Fitting an antibody to a Polaribacter receiver domain

An exposed patch of methionine and phenylalanine, bordered by acidic and basic side chains, poses a mixed chemical problem: covering nonpolar surface is favorable, but stripping water from the neighboring charges has a cost. This largely helical site belongs to a response regulator receiver domain-containing protein from Polaribacter, and the binder is an antibody Fv. All structures and binding outcomes here are in silico predictions from a model's assessment of the interface, not measurements.

Target sequence: MLQKKVKILLIENDEMEIFKFKRALSSKFSDFTIIFANNGKEALSILENCFPDIILLDLNMPDINGFDFLTNVKNLSQIKHIPIIVLTTSNNINDIKKCYKLGIAGYLLKSLNDEDYLIKINKIMKYWSVNDFIRK

Starting antibody: VH: QVQLVQSGAEVKKPGASVKVSCKASGYSLISILIHWVRQAPGQGLEWMGRINYNFGDTKYAPRLQDRVTMTRDTSTSTVYMELSSLRSEDTAVYYCARSHVDMISIAYWGQGTTVTVSS VL: DVVMTQSPLSLPVTLGQPASISCKSSQSLRLMPTISLLNWFQQRPGQSPRRLIYEASIRASGVPDRFSGSGSGTDFTLKISRVEAEDVGVYYCMQSFQRPWTFGQGTRLEIK

This is the structural model for those sequences.
């Protein structure tokens, strides 16, 4: 049965984190398509020609300023509507406040426990699987 | 179908550098990691690091990070590993090996390149 | 670094008999409830390594079904149900859970 597939742009530069996300998603959900970007610059380049339904952003990248990415997206009229969910290890309240001021759709701490990680990803994907998106 | 073809054997003196090439052929090189693993004569295997072919970012084994450099040339589908300040204990067969970015393993191995460091 | 310890280091086996190789890691390789990042390679004399098993128990394409992997966490086993002459070589486990990736010392399998 053909279902609408939710397109996810995952911005993450660590292949272990990419692997964990992909395996968490594929174990229970077939309704998602994942596009990878290793940094904010590559992500912005992808967004010139590809319009994902949601963006997952890891702030824990040594060579990306995630706040610069958030600012750039919110200033671009064709993509500023795309919900951005931050998935990061930072529990710094100032990072949380700054991200929400930049209009993110959610801020999620990465679990230290792999079982909790699977649960969180499943909950996120269940919610977004029933969402309506702005699509051309 | 996937082939990794490495450059030929090298003999070097202590203190020199060696640069080994690894040319990938076959299907698409999108989302490919190239690893380098070496094996000293009669010894086990040592992971040296890896390079993401598309983006060029590298991760090196801490023991070698001051001496190893990995680069790639997308126009020739070739990855290079350079090891500097060579010592006799660097005598080994150097393998390049391939994985996909969404696999945490090593799938395909090159034929190996023998590097001999002798005074 | 994660230390990988194989036993035995030398394994003489009679043709047609089973063989078993143990690999232990100094820390857990378990990433997710069903996934341990442990790999097995075979290196025949004079050849490059060849992947046999990944994720502790998944057989790589083209690997005969007489090879099987098991275990999770820190304790892993490679089994060959019926050893054949072509199985001679050195077998390595490798953890891919944490950089630098590290190998066991190798187990030399020989026909006696």
């Amino acid at each position: 049965m053909l279902q609408k597939k939710v397109k996810i742009l995952l911005i993450e530069n660590d292949e272990m984190e990419i692997f964990k996300f992909k395996r968490a998603l594929s174990s229970k959900f077939s309704d998602f398509t994942i596009i990878f970007a290793n940094n904010g610059k590559e992500a912005l380049s992808i967004l010139e020609n590809c319009f994902p339904d949601i963006i997952l952003l890891d702030l824990n990248m040594p060579d990306i300023n995630g706040f610069d990415f958030l600012t750039n997206v919110k200033n671009l009229s064709q993509i500023k509507h795309i919900p951005i969910i931050v998935l990061t290890t930072s529990n710094n309240i100032n990072d949380i406040k700054k991200c929400y001021k930049l209009g993110i759709a959610g801020y999620l701490l990465k679990s230290l426990n792999d079982e909790d990680y699977l649960i969180k990803i499943n909950k996120i994907m269940k919610y977004w699987s029933v969402n309506d998106f702005i699509r051309k | 179908q996937v082939q990794l073809v490495q450059s030929g054997a090298e003999v070097k003196k202590p203190g020199a550098s060696v640069k080994v090439s690894c040319k990938a052929s076959g299907y698409s090189l999108i989302s490919i990691l190239i690893h380098w693993v070496r094996q000293a004569p009669g010894q086990g295997l040592e992971w040296m690091g890896r390079i993401n072919y598309n983006f060029g970012d590298t991760k090196y084994a801490p023991r070698l990070q001051d001496r190893v450099t990995m680069t790639r040339d997308t126009s020739t589908s070739t990855v290079y590993m350079e090891l500097s300040s060579l010592r006799s204990e660097d005598t080994a067969v150097y393998y390049c090996a391939r994985s996909h970015v969404d696999m945490i393993s090593i799938a395909y191995w090159g034929q190996g390149t023998t590097v001999t460091v002798s005074s | 670094d994660v230390v990988m310890t194989q036993s035995p280091l030398s394994l003489p086996v009679t043709l047609g008999q089973p063989a078993s190789i143990s690999c232990k890691s100094s820390q857990s390789l378990r990433l997710m409830p069903t996934i341990s990042l442990l790999n097995w390679f075979q290196q025949r004399p004079g050849q490059s390594p060849r992947r046999l098993i990944y994720e502790a128990s998944i057989r790589a394409s083209g690997v005969p079904d007489r090879f099987s992997g098991s275990g999770s966490g820190t304790d892993f086993t490679l089994k060959i149900s019926r050893v054949e002459a072509e199985d001679v070589g050195v077998y390595y486990c490798m953890q891919s859970f944490q950089r630098p990736w590290t190998f066991g010392q190798g187990t030399r399998l020989e026909i006696k």

Antibody residues are marked HC (heavy chain) or LC (light chain) and numbered sequentially along each chain; unmarked residues belong to the target. Each trial is compared with the parent sequence, the best design up to that point.

What happens with HC Arg50→Trp/HC Phe55→Tyr/LC Ile35→Asp, in CDR-H2 and CDR-L1?

Prediction: The variant underperforms badly in silico and is dropped. In the parent sequence, HC Arg50 forms a salt bridge with Glu15, HC Phe55 rests against Asn38 and Glu42, and LC Ile35 lies on Phe19 and Arg23. The variant cannot be placed reliably. Losing a charge pair and putting a carboxylate beside an aromatic ring could both hurt, but the effects are inseparable here.

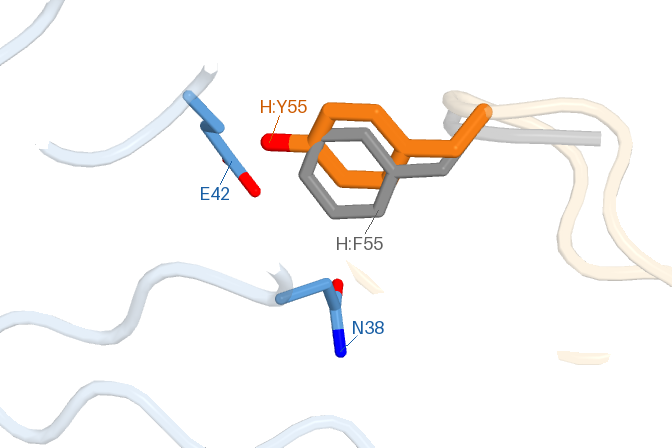
HC Phe55→Tyr is laid onto the parent's pose near Asn38 and Glu42, with the old side chain gray, the new one orange and target residues blue. These views use one predicted model apiece and draw its polar contacts as dashes; a bond that most other predictions lack is treated as absent in the text.

How does LC Arg99→His, in CDR-L3, fare?

Prediction: It is predicted to destabilize the complex, so arginine stays. LC Arg99 forms salt bridges with Asp14 and Glu15, whereas the histidine variant has no dependable binding geometry. Shorter and mostly uncharged, histidine is probably a poor partner for these acids.

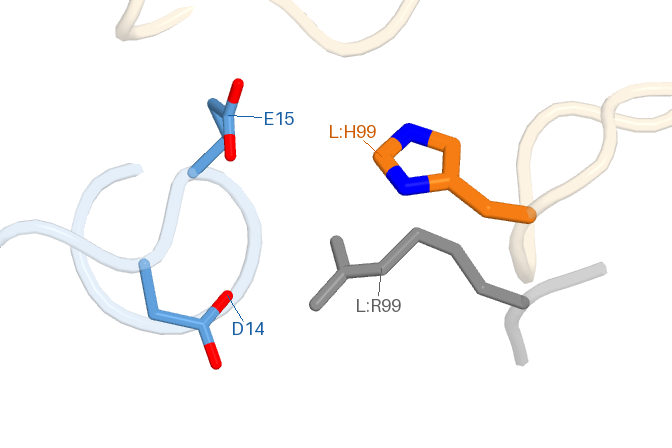
LC Arg99→His is shown with Asp14 and Glu15.

What does HC Phe55→Ser do in CDR-H2?

Prediction: It outperforms the parent sequence in silico and replaces it. Phenylalanine touches Asn38 and Glu42, while serine keeps only Asn38, and neighboring HC Asn54 gains a hydrogen bond to Glu42. Farther away, LC Met32 now meets Asp114 through packing and a backbone hydrogen bond. Removing a bulky ring from a polar patch may let the antibody settle more comfortably.

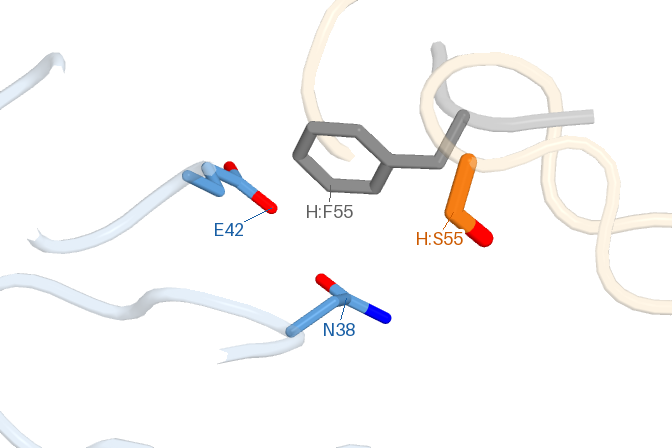
HC Phe55→Ser appears beside Asn38 and Glu42.

What follows from LC Arg99→Pro?

Prediction: The mutation is predicted to destabilize the complex severely and is discarded. The current parent's salt bridge from LC Arg99 to Glu15 becomes impossible, and no trustworthy pose emerges. Like histidine, proline fails to supply the charge, and its constrained backbone may also distort CDR-L3.

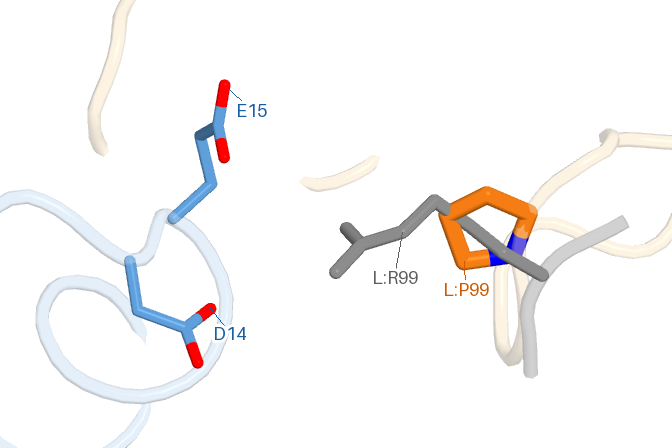
LC Arg99→Pro is drawn with Asp14 and Glu15.

How does the complex respond to LC Leu37→Trp in CDR-L1?

Prediction: This variant underperforms by a wide margin in silico, and leucine remains. LC Leu37 sits against Met16 and Phe19, the nonpolar center of the site. Tryptophan is also hydrophobic but may be too large, although the variant's placement is too uncertain to show a clash.

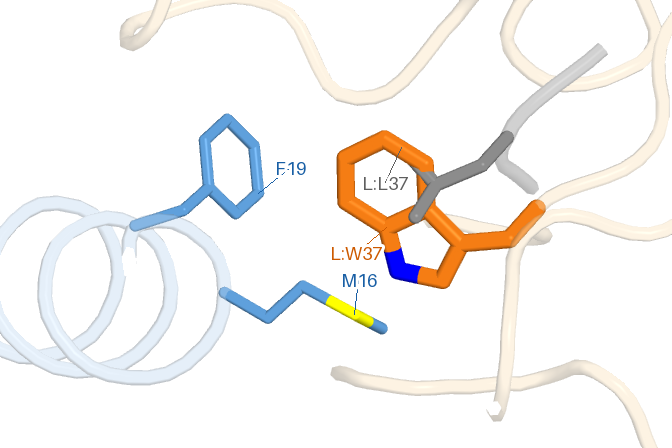
LC Leu37→Trp is shown with Met16 and Phe19.

What about LC Met32→Leu, in the same loop?

Prediction: It performs about level with the parent sequence in silico and is not adopted. Methionine touches Lys20, Asp114, Tyr117 and Leu118. Leucine keeps Asp114, Leu118 and the backbone hydrogen bond, trading Lys20 and Tyr117 for Arg23. A similar nonpolar side chain apparently does similar work.

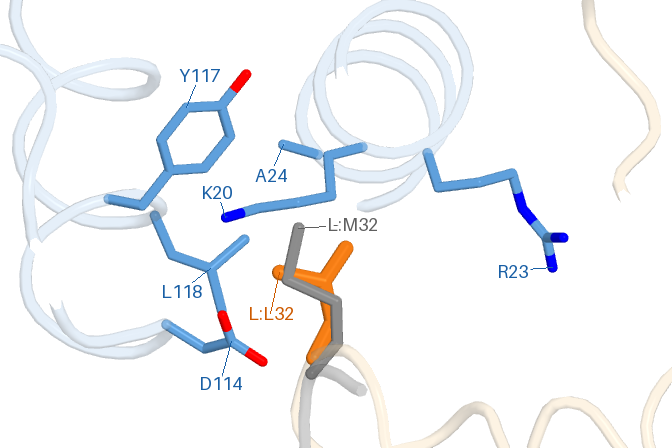
LC Met32→Leu appears among Lys20, Arg23, Asp114, Tyr117 and Leu118.

What is the effect of LC Pro33→Leu, one position along?

Prediction: It is predicted to stabilize the complex and is carried forward. Either residue contacts Leu118, while LC Met32 gains Ala24 and gives up its packing against Asp114. Leucine may fit better or free the loop's backbone, but the contacts do not clearly explain the gain.

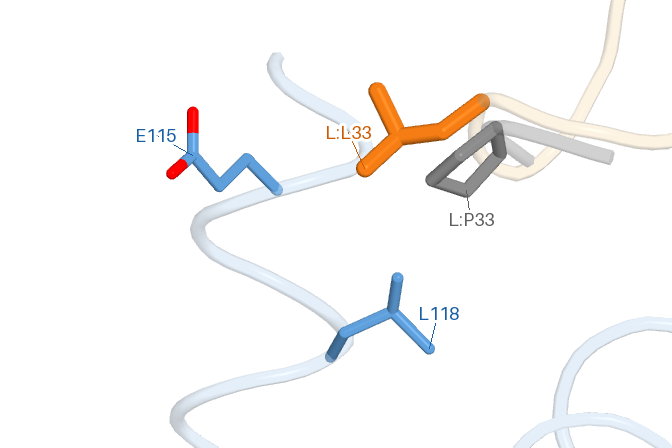
LC Pro33→Leu is drawn beside Glu115 and Leu118.

How does HC Arg50→Tyr, in CDR-H2, compare?

Prediction: Tyrosine underperforms in silico, so arginine is retained. The salt bridge to Glu15 gives way to a hydrogen bond and packing with the same residue. A neutral donor seems an incomplete substitute for a positive charge facing this carboxylate.

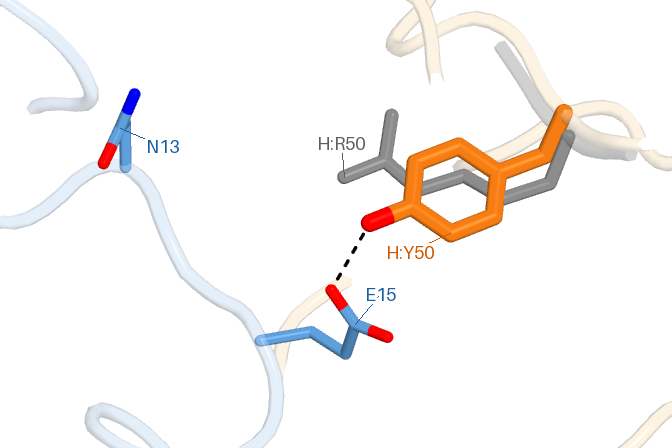
HC Arg50→Tyr is shown with Asn13 and Glu15.

What comes of HC Met103→Asp/LC Met32→Glu/LC Ile35→Asn, in CDR-H3 and CDR-L1?

Prediction: The set is predicted to destabilize the complex greatly and is left behind. LC Glu32 loses methionine's contacts with Lys20, Ala24 and Tyr117 and the backbone hydrogen bond to Asp114, and brings its negative charge close to Glu115. LC Asn35 loses isoleucine's hold on Phe19 and Arg23. HC position 103 has no lasting target contact either way. Repulsion and lost packing plausibly outweigh the new contacts of HC Ser55 with Asn38 and HC Asp102 with Phe36.

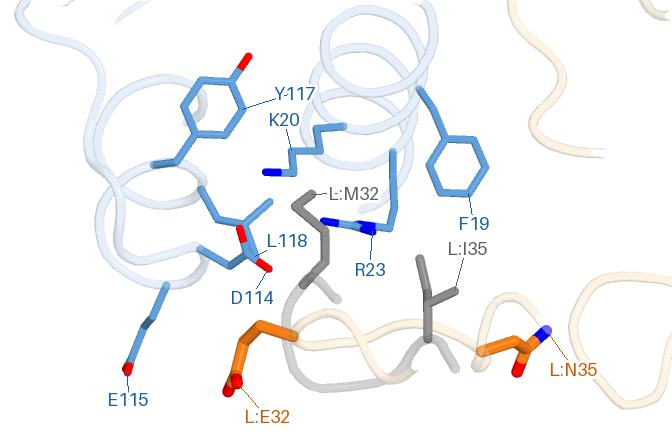
LC Met32→Glu/LC Ile35→Asn appears with Phe19, Arg23, Asp114, Glu115 and Leu118.

What happens with LC Leu33→Arg in CDR-L1?

Prediction: Modelled stability is essentially unchanged, and leucine stays. Arginine exchanges the Leu118 contact for packing and a salt bridge with Glu115, while LC Met32 loses Tyr117. The added charge pair may simply offset the lost nonpolar contact.

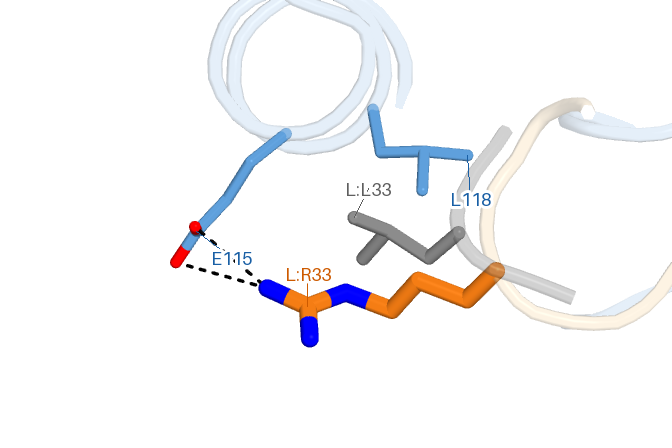
LC Leu33→Arg is shown near Glu115 and Leu118.

How does HC Asn54→Tyr/HC Met103→Tyr/LC Met32→Gln fare, across CDR-H2, CDR-H3 and CDR-L1?

Prediction: It underperforms heavily in silico and is not kept. HC Tyr54 touches Glu42 without asparagine's hydrogen bond, and HC Tyr103 finds no steady partner on the target. LC Gln32 hydrogen bonds to the backbone of Lys20 but loses Ala24 and Tyr117. Elsewhere, the LC Glu55 salt bridge to Arg23 disappears, as does the packing of HC Asp102 against Lys22 and LC Leu33 against Leu118. These scattered losses suggest a shifted interface that cannot be pinned on one mutation.

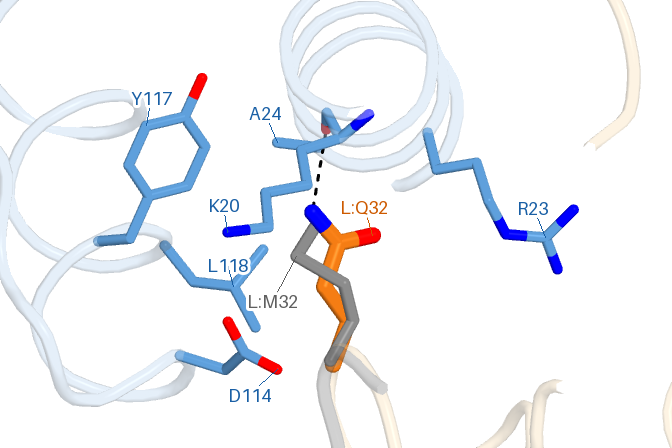
LC Met32→Gln is drawn among Lys20, Ala24, Asp114, Tyr117 and Leu118.

What does LC Leu31→Asn/LC Leu37→Tyr/LC Phe97→Met do in CDR-L1 and CDR-L3?

Prediction: The combination is predicted to destabilize the complex sharply, and the parent sequence stands. LC Leu31 covers Met16, Phe19 and Lys20, LC Leu37 shares Met16 and Phe19, and LC Phe97 only grazes Met16. Added polarity and bulk over this nonpolar patch are likely liabilities, though the variant yields no reliable structure to check.

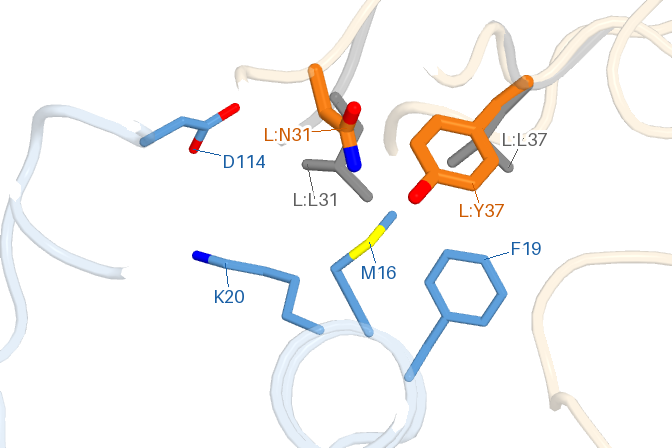
LC Leu31→Asn/LC Leu37→Tyr is laid onto the parent's pose near Met16, Phe19, Lys20 and Asp114.

What follows from LC Glu55→Lys in CDR-L2?

Prediction: The charge reversal underperforms in silico and is set aside. Glutamate forms a salt bridge with Arg23, whereas lysine merely leans on Phe19. That contact probably cannot repay the lost electrostatic attraction.

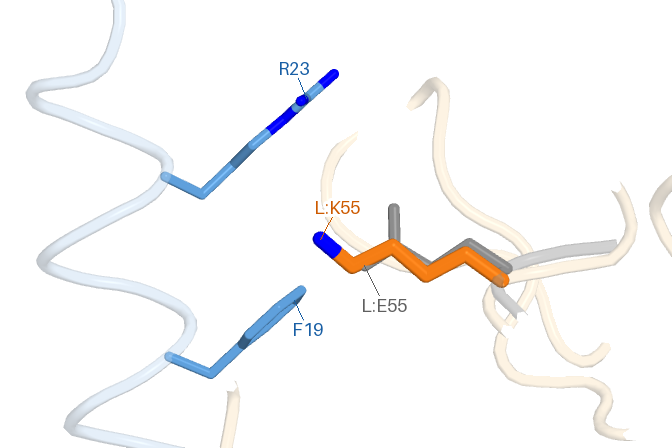
LC Glu55→Lys appears with Phe19 and Arg23.

How does LC Phe97→Leu, in CDR-L3, compare?

Prediction: It roughly matches the parent sequence in silico, and phenylalanine remains. Each side chain only brushes Met16, which may be why the ring matters little. HC Asp102 picks up Phe36 without evident benefit.

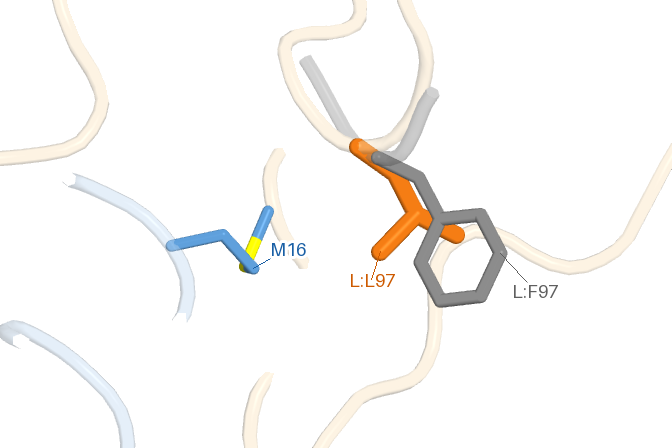
LC Phe97→Leu is shown beside Met16.

What comes of HC Ser31→Asn/HC Ile104→Leu/LC Leu31→Val, in CDR-H1, CDR-H3 and CDR-L1?

Prediction: The variant outperforms the parent sequence in silico, and all three mutations are carried forward. HC Asn31 reaches Phe36, where serine has no steady contact. HC Leu104 keeps isoleucine's contacts with Glu15, Met16 and Phe19, while the shorter LC Val31 releases Met16 but holds Phe19 and Lys20. HC Ser55 also gains packing against Asn38, and HC Asp102 against Phe36. Wider coverage around a center that stays aliphatic may explain the gain, but the credit belongs to the set.

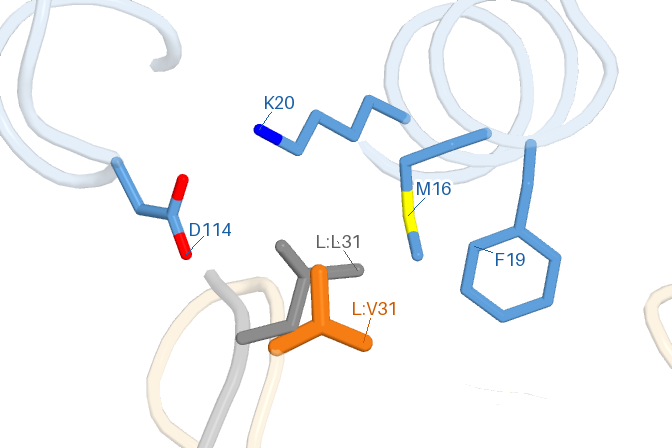
LC Leu31→Val is drawn with Met16, Phe19, Lys20 and Asp114.

What does LC Met32→Leu do in this new background?

Prediction: It is again about neutral in silico, so methionine stays. Leucine retains Lys20, Asp114, Tyr117, Leu118 and the backbone hydrogen bond, and swaps Ala24 for Arg23, while LC Leu33 adds Glu115. The largely preserved packing fits the unchanged result.

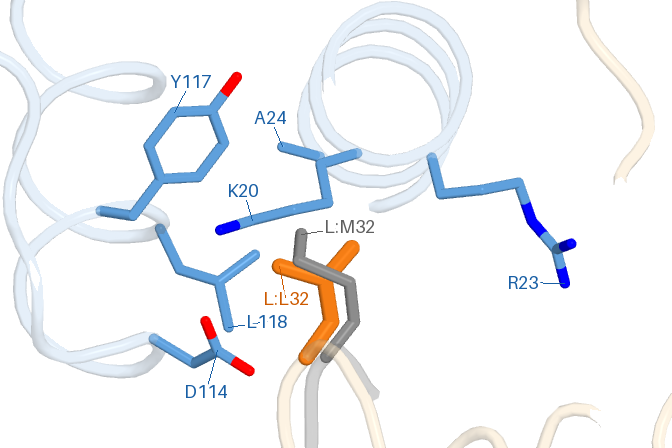
LC Met32→Leu appears among Lys20, Arg23, Ala24, Asp114, Tyr117 and Leu118.

What is the effect of LC Ile58→Asn in CDR-L2?

Prediction: Computed stability hardly moves, and the mutation is not adopted. Neither side chain engages the target consistently, which probably explains why the change in polarity is tolerated.

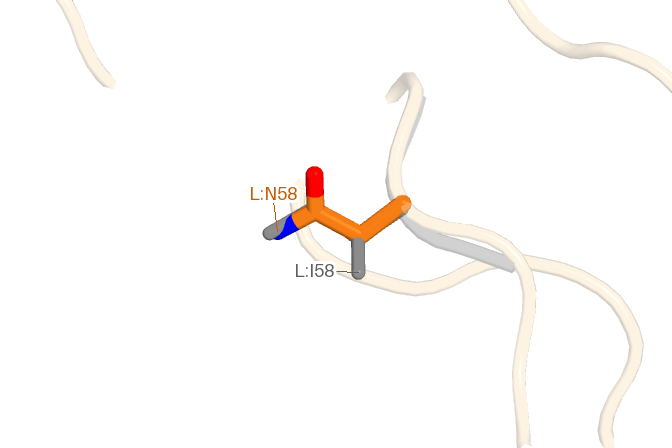
LC Ile58→Asn is shown with no target residue close enough to draw.

The best design overall carries HC Ser31→Asn/HC Phe55→Ser/HC Ile104→Leu/LC Leu31→Val/LC Pro33→Leu. It far outperforms the starting antibody in silico, and its interface is predicted with confidence.

Final antibody: VH: QVQLVQSGAEVKKPGASVKVSCKASGYSLINILIHWVRQAPGQGLEWMGRINYNSGDTKYAPRLQDRVTMTRDTSTSTVYMELSSLRSEDTAVYYCARSHVDMLSIAYWGQGTTVTVSS VL: DVVMTQSPLSLPVTLGQPASISCKSSQSLRVMLTISLLNWFQQRPGQSPRRLIYEASIRASGVPDRFSGSGSGTDFTLKISRVEAEDVGVYYCMQSFQRPWTFGQGTRLEIK

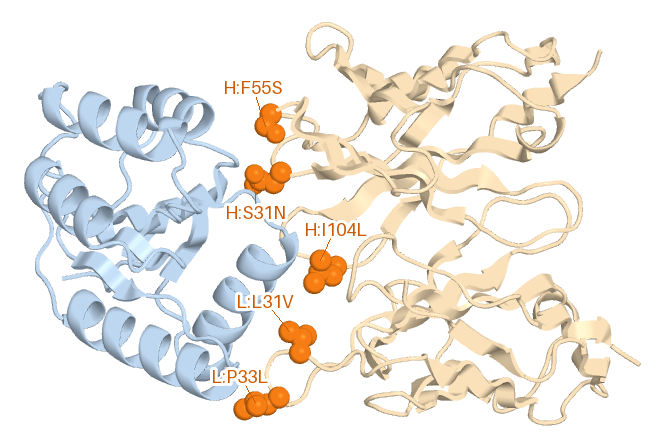
The whole final complex has the target in pale blue, the antibody in pale orange and the side chains that differ from the start as orange spheres.

What does this target want from a binder? The predictions favor moderately sized aliphatic side chains over the Met16 and Phe19 patch, supplied by HC Leu104, LC Val31, LC Ile35 and LC Leu37. Around them they favor complementary charges: HC Arg50 at Glu15, LC Arg99 at Asp14 and Glu15, and LC Glu55 at Arg23. HC Asp102 pairs with Lys22 in the same pattern, though no trial varies it.

At the edges, the predictions favor small polar residues at HC positions 54 and 55, facing Glu42 and Asn38, and methionine or leucine at LC position 32, reaching toward Leu118. LC position 33 accepts leucine or arginine in preference to proline. Contact with Phe36 may help, but its value is not isolated. The changes to avoid are removing or reversing the paired charges, putting a bulky ring at LC position 37 and, judging only from combined mutations, making the nonpolar contacts of LC positions 31, 32 and 35 polar or acidic.